# Swapping antibody residues against a DUF4288 protein

The target is a DUF4288 domain-containing protein from Bacillaceae, possibly one domain of a longer chain. The site includes strand residues such as Glu26, Tyr53 and Glu59, loop residues such as Met20 and Phe57, and His47 on a helix.

Target sequence: MENIYSVKLLFEHISSPESMPNKTFEETINIVRAAKIEDVDGLVKEHFKDVTYTNAFGEITTIKLVMILDIFELVDSLEKSLEFVEVYSHHIILDDEVFIEKGY

Starting antibody Fv: VH: QVQLQESGGGLVNLGGSMTLSCVASGFSFNYHAMSWVRQTPEKTLELVAAINGSGSKTYYPDTLKGRVTISRDNAKKTLYLQMSSLNFEDTALYYCARSDGPYLIPDYWGQGTTVTVSS VL: DIELTQSPPSLPVSLGDQVSISCRSSQSLLASKGLTLLHWYLQKPGQSPKLVIYKLSNLASGVPDRFSGSGSGTDFTLKISRVAAEDLGLYFCSQAFPGSWTFGSGTKLEIK

A model of the two together, with the target as the first chain:
């Protein structure tokens, strides 16, 4: 007895100004199974812990989940044809300032 | 659109030196790490040098350290490669490549410029 | 340096075949949980290399879904479910871990 949720997530990629002079964010859409919507926040945060990568220059990048932008329940999933929406990520590079819009 | 145009290749003498240039357009040059990758006559790919967006950090394979210098002029959107003490194994097609993001994934490559070392 | 060994070095095929190309790393390319930094390139005859797959399994822009990538920390596979003429050429895997930026030995996909 689990429902299917589509969650829109915002990640920040944190590096030194020398390697990435602008703040960088990534939005992703993920499918999560949970018994109820109240469980989704905890499941997402447990799954998406901080990730750190060091590249060939020795530069360090940390990928942090900043916020859950939206949660949507797929209400027709069990008894109707589902189209799986392609999940993709897209980097947003801001020149001067970081803008984080409210999720609804 | 992204464009990378290499130049400066040609025939060079054994033991000589070369300077290659790569002019970039169509993207924010200073936000991207850049690299020189060469393809030998046997079609193998070798990273020759890389430089981060600001120019503050460089990478050279151990076999080329001491005779290779990468540099960039962000105002001119131009990448440079200087090699000295050329030997026959330096004969190759030299590509300029742009890397995307901190993972250093070369996502656009130029057409390349050919360097041929002769005696 | 991290050595990337591809097999086979040459793979003759017929159009429509399902094919697999292997890349083996001398060290793990798992940067952290869920982040494997192995990439694939295709160099078509007379062209420069173009990115096909990045971070193990993500298709680059414009790459058809007949391509897929998979693997573990040291053993990686690129698969093409139905080879098309535009898929022919030389395939390379690649990585850029600290102190090591290398390409695979190459696999030539060509008509039998």
């Amino acid at each position: 007895m689990e429902n299917i949720y589509s969650v829109k997530l915002l990640f920040e990629h944190i590096s030194s100004p020398e390697s990435m002079p602008n703040k960088t964010f990534e939005e992703t859409i993920n499918i999560v199974r949970a018994a109820k919507i109240e469980d989704v926040d905890g499941l997402v945060k447990e799954h998406f812990k901080d990730v750190t990568y060091t590249n060939a220059f020795g530069e360090i990048t940390t990928i942090k989940l900043v916020m859950i932008l939206d949660i949507f329940e797929l209400v027709d999933s069990l008894e109707k044809s589902l189209e799986f929406v392609e999940v993709y990520s897209h980097h947003i590079i801001l020149d001067d300032e970081v803008f984080i819009e409210k999720g609804y | 659109q992204v464009q990378l145009q290499e130049s400066g290749g040609g025939l060079v003498n054994l033991g000589g030196s070369m300077t290659l240039s790569c002019v970039a357009s169509g993207f924010s040059f200073n936000y991207h790490a850049m690299s020189w990758v060469r393809q030998t006559p046997e079609k193998t790919l070798e990273l020759v040098a890389a430089i981060n967006g600001s120019g503050s950090k460089t990478y050279y394979p151990d076999t080329l350290k001491g005779r290779v210098t990468i540099s960039r002029d962000n105002a001119k959107k131009t990448l440079y490669l200087q090699m000295s003490s050329l030997n026959f194994e330096d004969t190759a097609l030299y590509y300029c490549a742009r890397s995307d993001g901190p993972y250093l994934i070369p996502d656009y490559w130029g057409q390349g410029t050919t360097v041929t070392v002769s005696s | 340096d991290i050595e990337l060994t591809q097999s086979p070095p040459s793979l003759p095929v017929s159009l429509g075949d399902q094919v697999s190309i292997s890349c083996r790393s001398s060290q793990s390319l798992l940067a952290s949980k869920g982040l494997t930094l192995l990439h694939w390139y295709l160099q078509k005859p007379g062209q420069s290399p173009k990115l096909v797959i990045y971070k193990l399994s993500n298709l680059a822009s414009g790459v058809p879904d007949r391509f897929s990538g998979s693997g573990s920390g040291t053993d990686f596979t690129l698969k093409i479910s139905r080879v098309a003429a535009e898929d022919l050429g030389l395939y390379f895997c690649s990585q850029a871990f600290p102190g090591s930026w290398t390409f695979g030995s190459g696999t030539k996909l060509e008509i039998k």

Every structure and outcome here is computed, and nothing is measured. HC and LC mark the antibody's heavy and light chains, each numbered sequentially; residues without a chain label belong to the target. Each step modifies the current lead, the best design so far.

## Step 1: HC Y31P, HC Y59F, LC G99A

The predicted effect of these swaps is that binding gets neither stronger nor weaker. HC Pro31 gives up tyrosine's packing on Asn22 and only grazes Met20. HC Phe59 still packs against Phe57, suggesting the hydroxyl is dispensable, while LC Ala99 brushes Ala56 as glycine did. The starting design stays.

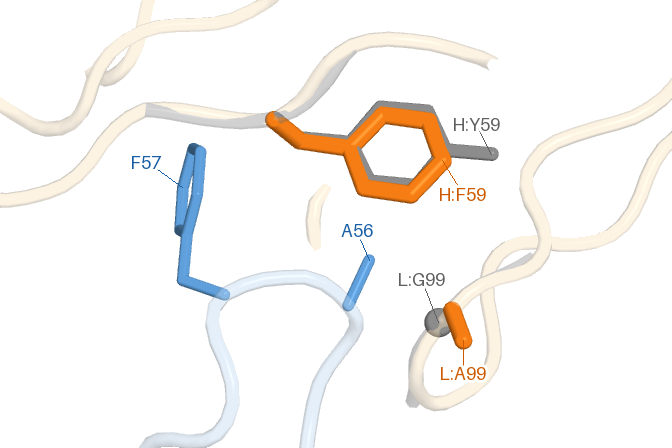
HC Y59F and LC G99A near Ala56 and Phe57, with the old binder overlaid on the new pose: old side chains gray, new ones orange, target residues blue. Only one of the repeated predictions is pictured each time, with dashes for its possible hydrogen bonds; the text goes by what most predictions agree on, which may be fewer bonds.

## Step 2: LC G34D, LC P98N

Bottom line on this pair: greatly improved predicted binding. LC Asp34 hydrogen-bonds to His47, where glycine had no steady contact. LC Asn98 replaces proline's packing on Thr54 and Asn55 with a backbone hydrogen bond to Thr54, and LC Gly99 forms another with Asn55.

Proline lacks a backbone NH and restricts loop shape, so removing it plausibly lets the loop pair with the target's strand. The swaps share the credit, and both enter the new lead.

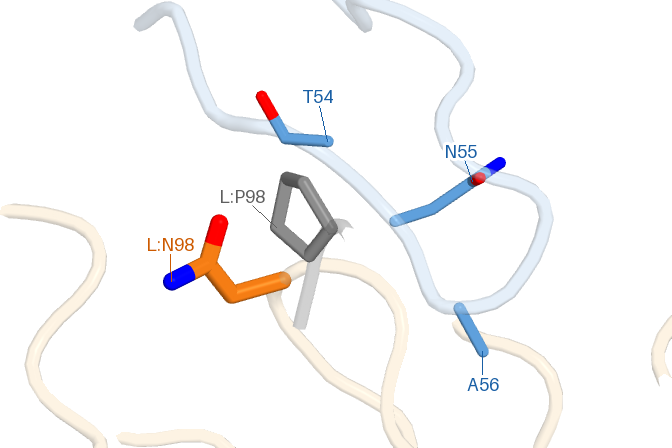
LC P98N beside Thr54, Asn55 and Ala56.

## Step 3: HC K57R, LC K33E, LC G99K

This variant is predicted to bind as well as the current lead. HC Arg57 keeps lysine's contacts with Phe57 and Glu59 and adds Pro17. LC Lys99 retains the backbone bond and packs on Thr54 and Gly58, while LC 33 stays out of steady contact. The extra packing brings no net gain, and the lead stands.

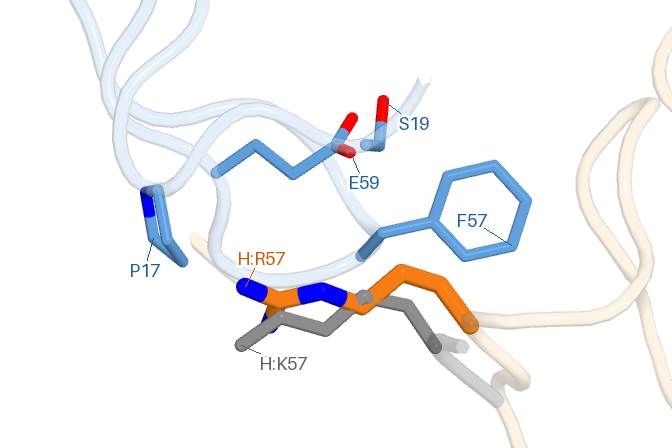
HC K57R with Pro17, Phe57 and Glu59.

## Step 4: HC Y59F, HC Y103H

If tested, this pair should come out far behind the current lead. HC Tyr103 packs on His13, Glu26 and Ile63 and hydrogen-bonds to Glu26. The shorter histidine bonds to His13 and Tyr53 but loses Glu26. That loss is the likelier cause, since HC Phe59 keeps its Phe57 contact and was tolerated in step 1.

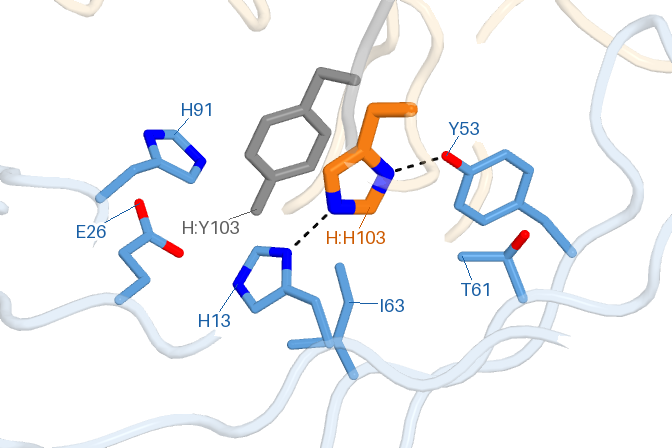
HC Y103H among His13, Glu26, Tyr53 and Ile63.

## Step 5: HC Y31H, LC L35V, LC K55N

The predicted effect here is much weaker binding. Neutral LC Asn55 loses lysine's salt bridge to Glu26, and HC Tyr103 stops packing on that glutamate, which again points to Glu26 as an anchor. LC Val35 also loses leucine's light touch on Tyr53 and Ile63. HC His31 turns packing on Asn22 into a hydrogen bond.

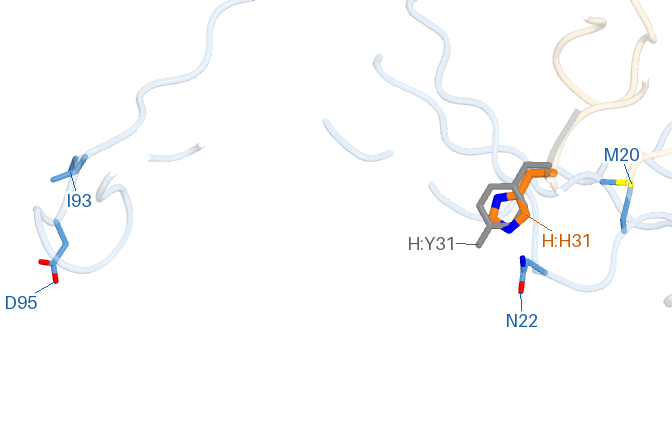
HC Y31H near Met20 and Asn22.

## Step 6: HC Y103S, LC K33Y, LC N58Y

Bottom line on these swaps: poorer predicted binding. HC Ser103 hydrogen-bonds to Tyr53 but gives up tyrosine's contacts with His13, Glu26 and Ile63. LC Tyr33 and LC Tyr58 add packing on His47 and Glu86 respectively, apparently too little to make up for the missing ring.

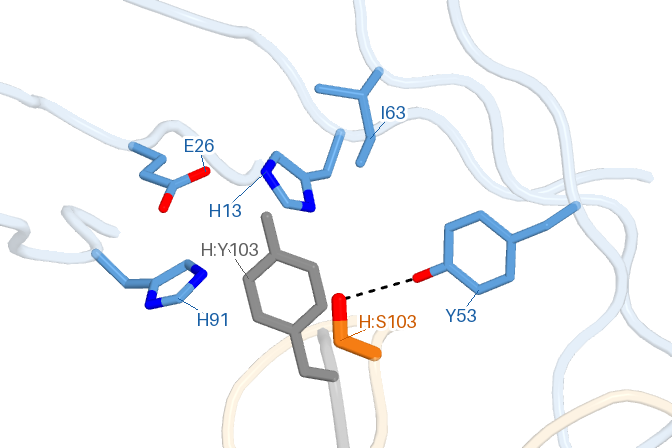
HC Y103S with His13, Glu26, Tyr53 and Ile63.

## Step 7: HC Y31N, HC K57S, LC L35G

This variant is predicted to be a far weaker binder than the current lead. HC Asn31 and HC Ser57 keep their predecessors' partners, adding hydrogen bonds to Asn22 and Glu59 respectively. However, HC 57 loses its positive charge beside Glu59, and LC Gly35 loses leucine's glancing contacts with Val51, Tyr53 and Ile63. Either could be costly.

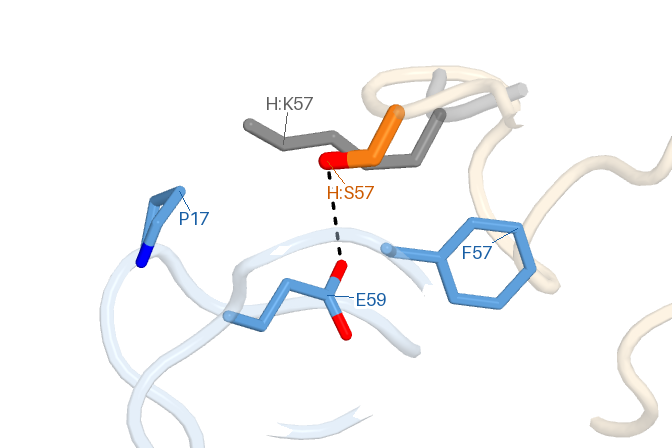
HC K57S near Phe57 and Glu59.

## Step 8: LC A96V, LC S100T

In a test, this pair should come out behind the current lead. LC Val96 packs on Ala56, which alanine only skimmed, and LC Thr100 grazes it as serine did. The contacts don't explain the drop, though two beta-branched residues might strain the loop.

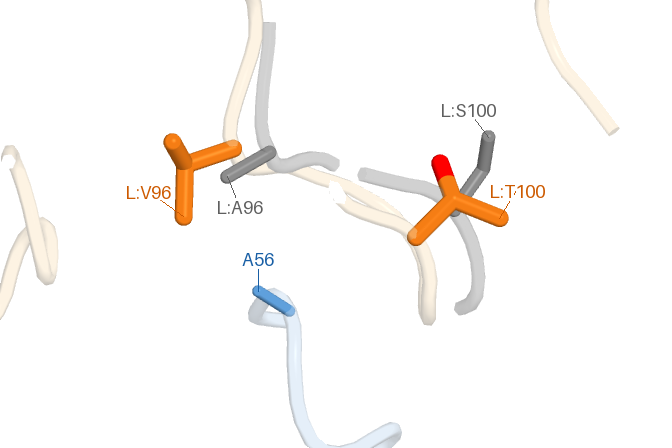
LC A96V and LC S100T around Ala56.

## Step 9: HC L104I, LC F97L, LC G99F

The expected effect of this trio is weaker binding. HC Ile104 still packs on Asn55 and Phe57, and LC Leu97 on Tyr53. LC Phe99 keeps its backbone bond and adds Thr54 and Gly58. With the old partners retained, the contacts offer no clear reason.

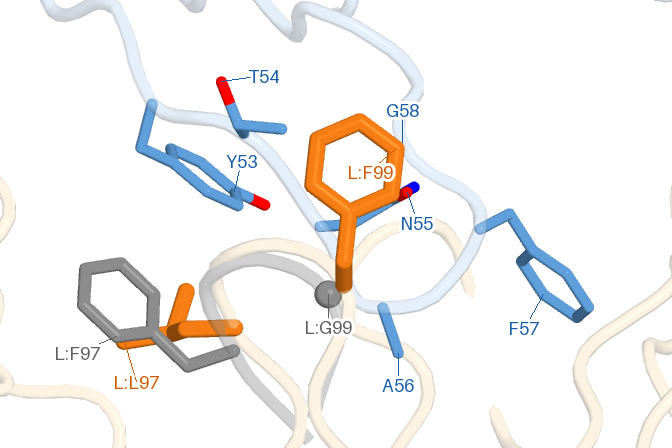
LC G99F and LC F97L along the stretch from Tyr53 to Gly58.

## Step 10: LC S32Y, LC L35E

Bottom line on this pair: much poorer predicted binding. LC Tyr32 extends serine's Val51 contact to Tyr53 and Ile63, while LC Glu35 loses leucine's faint contact with all of them. HC Tyr103 stops packing on Glu26 and Ile63. The new ring may crowd it, and a carboxylate probably suits this hydrophobic patch badly.

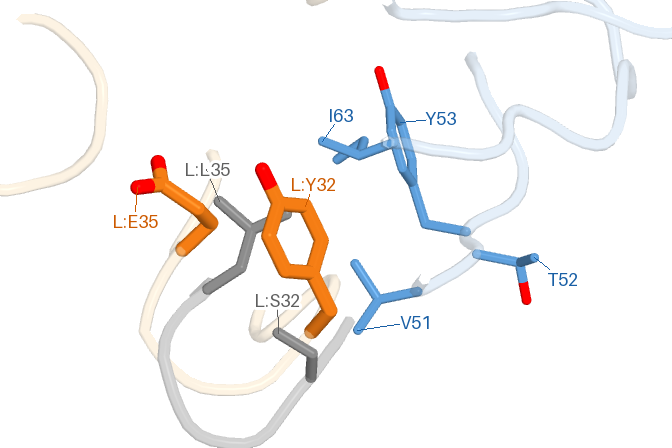
LC S32Y and LC L35E by Val51, Tyr53 and Ile63.

## Step 11: HC Y31L, HC A50V, LC F97D

Against the current lead, this variant is a much weaker predicted binder. LC Asp97 abandons phenylalanine's packing on Tyr53, LC Ala31 loses Tyr53 too, and HC Leu31 lets go of Asn22. HC Val50 stays on Phe57, but HC Ala33 loses it. Thinner cover over both aromatic rings is a plausible cause.

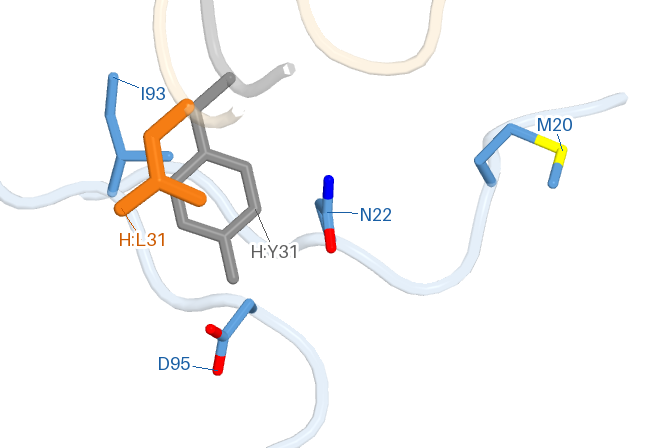
HC Y31L near Met20 and Asn22.

## Step 12: HC L104M, LC N58F

If tested, these swaps should come out level with the current lead. Flexible, hydrophobic HC Met104 keeps leucine's packing on Phe57, though not on Asn55. LC 58 has no steady contact before or after. Neither swap is kept.

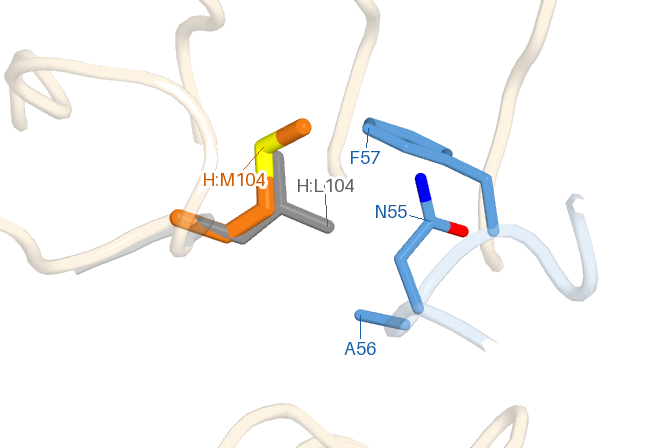
HC L104M beside Asn55, Ala56 and Phe57.

## Step 13: HC Y31N, LC D34S, LC F97I

The predicted effect is no real change in binding, so the lead stays. LC Ile97 packs on Tyr53 as phenylalanine did, and HC Asn31 only brushes Asn22. LC Ser34 touches His47 without aspartate's hydrogen bond. That bond looks expendable, hinting that LC P98N mattered more in step 2.

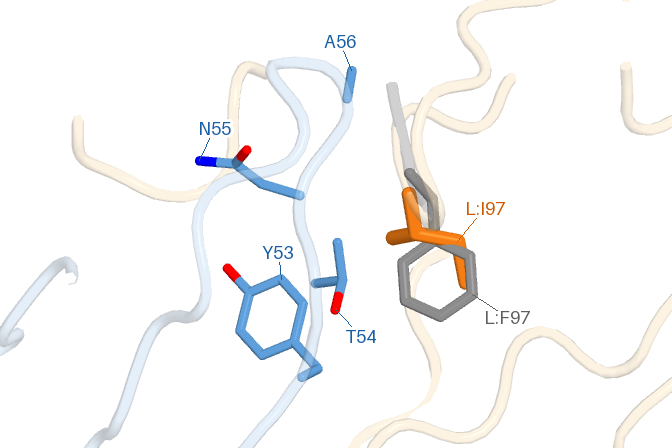
LC F97I near Tyr53 and Thr54.

## Step 14: HC S54D, HC K57R, LC F97I

Bottom line on this trio: improved predicted binding. HC Asp54 packs on Met20, where serine had no steady contact. HC Arg57 keeps lysine's packing and adds a salt bridge to Glu59, while LC Ile97 stays on Tyr53. The arginine and isoleucine each appeared in neutral steps, so the gain may need HC Asp54 or the whole combination. All three enter the new lead.

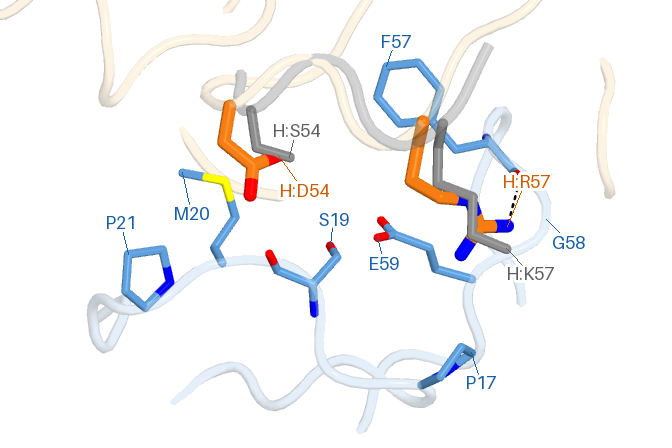
HC K57R and HC S54D with Met20, Phe57 and Glu59.

## Step 15: HC I51V, HC D54Q

This variant is predicted to match the current lead. HC Gln54 keeps aspartate's Met20 contact and adds Pro21, so reach seems to matter more than charge here. HC Val51 skims Phe57 as isoleucine did. The lead is unchanged.

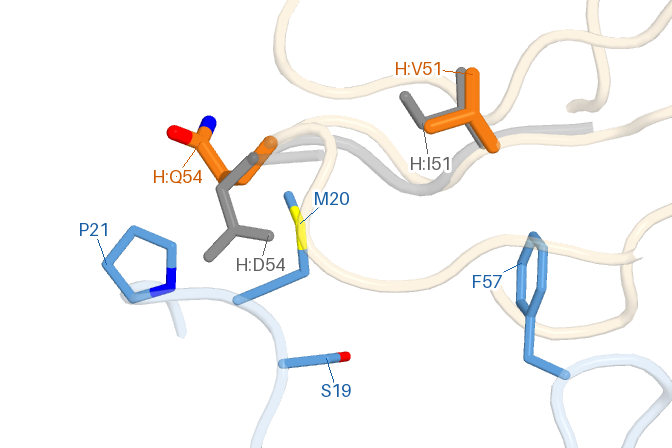
HC D54Q and HC I51V near Met20, Pro21 and Phe57.

## Step 16: HC R57Y, HC L104F

Tested, this pair should fall far behind the current lead. HC Tyr57 still packs on Phe57 but loses the Glu59 salt bridge, and HC Asp54 slips off Met20. HC Phe104 adds Ala56 to leucine's contacts. The lost charge pair is a reasonable suspect, though the added bulk may contribute.

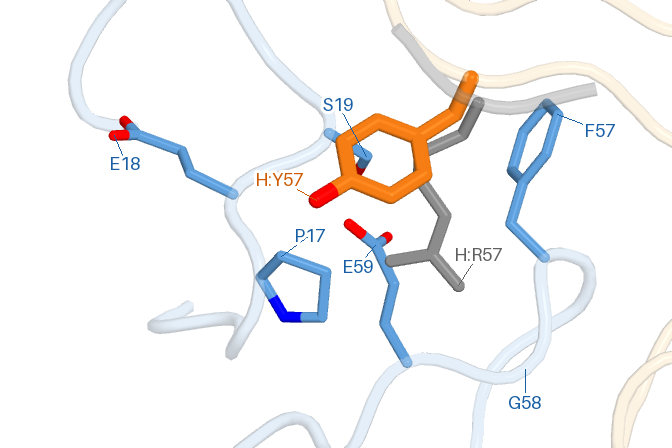
HC R57Y with Phe57 and Glu59.

## Step 17: HC S99A, HC D100S, LC T36I

The predicted effect of these swaps is weaker binding. None of the original residues steadily touches the target. HC Ser100 gains a hydrogen bond to the backbone of the target's Tyr104, and other contacts appear at Glu101. The contacts don't explain the loss; the old residues may support loop shape.

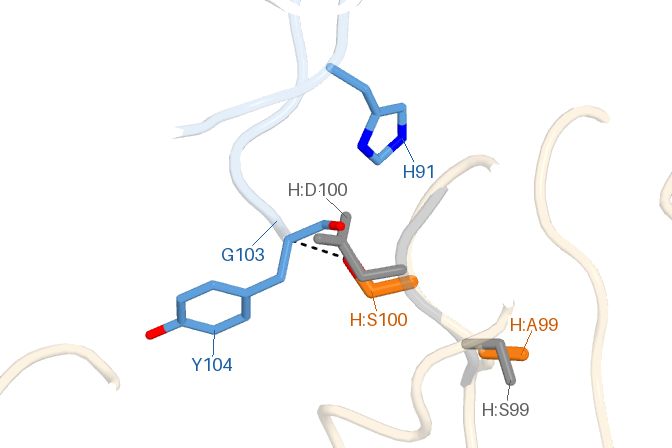
HC D100S and HC S99A near the target's Gly103 and Tyr104, with the old binder overlaid on the new pose.

## Step 18: HC R57S, LC D34Q, LC I97P

Bottom line on this set: far poorer predicted binding. The complex is too uncertain to assign new contacts. Serine cannot make HC Arg57's salt bridge, proline could distort the loop where LC Ile97 meets Tyr53, and glutamine replaces LC Asp34 at His47. Their effects can't be separated.

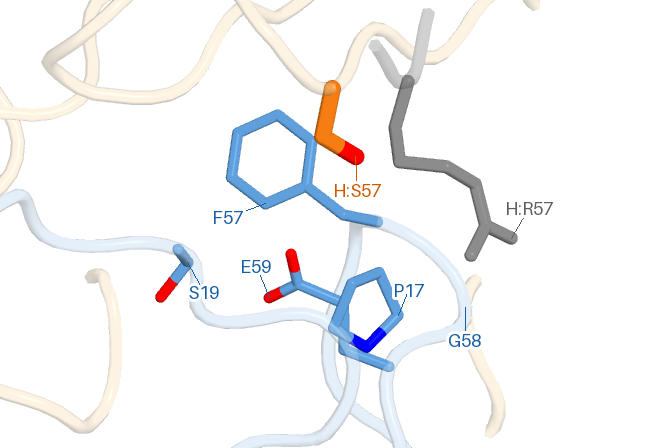
HC R57S with Pro17, Phe57 and Glu59.

## The best design

The step 14 design is the overall best, carrying HC S54D, HC K57R, LC G34D, LC F97I and LC P98N. Its predicted binding is far better than the starting design's, with moderate confidence in the modelled interface.

Final sequence: VH: QVQLQESGGGLVNLGGSMTLSCVASGFSFNYHAMSWVRQTPEKTLELVAAINGDGSRTYYPDTLKGRVTISRDNAKKTLYLQMSSLNFEDTALYYCARSDGPYLIPDYWGQGTTVTVSS VL: DIELTQSPPSLPVSLGDQVSISCRSSQSLLASKDLTLLHWYLQKPGQSPKLVIYKLSNLASGVPDRFSGSGSGTDFTLKISRVAAEDLGLYFCSQAINGSWTFGSGTKLEIK

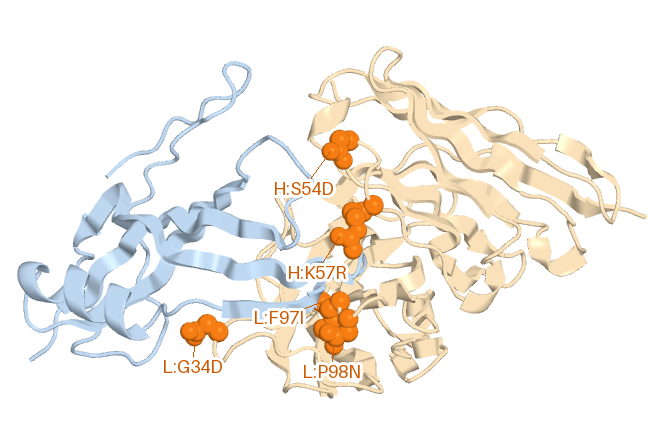
The final complex, target pale blue and binder pale orange, with side chains that differ from the start as orange spheres.

## What this target wants

The predictions favor an LC loop that pairs its backbone with Thr54 through Ala56, with asparagine rather than proline at LC 98. They favor hydrophobic cover for Tyr53, with isoleucine or phenylalanine at LC 97, and for Phe57, with an aromatic at HC 59 and leucine or methionine at HC 104.

Glu26 appears best served by HC Tyr103 and LC Lys55, and Glu59 by a positive side chain at HC 57, arginine in the best design. Aspartate or glutamine at HC 54 reaches Met20.

Because every step combines swaps, the warnings are inferences. The predictions argue against shrinking HC Tyr103, removing the positive charges facing those glutamates, putting aspartate or proline at LC 97, or replacing LC Leu35, whose light contacts may understate its role.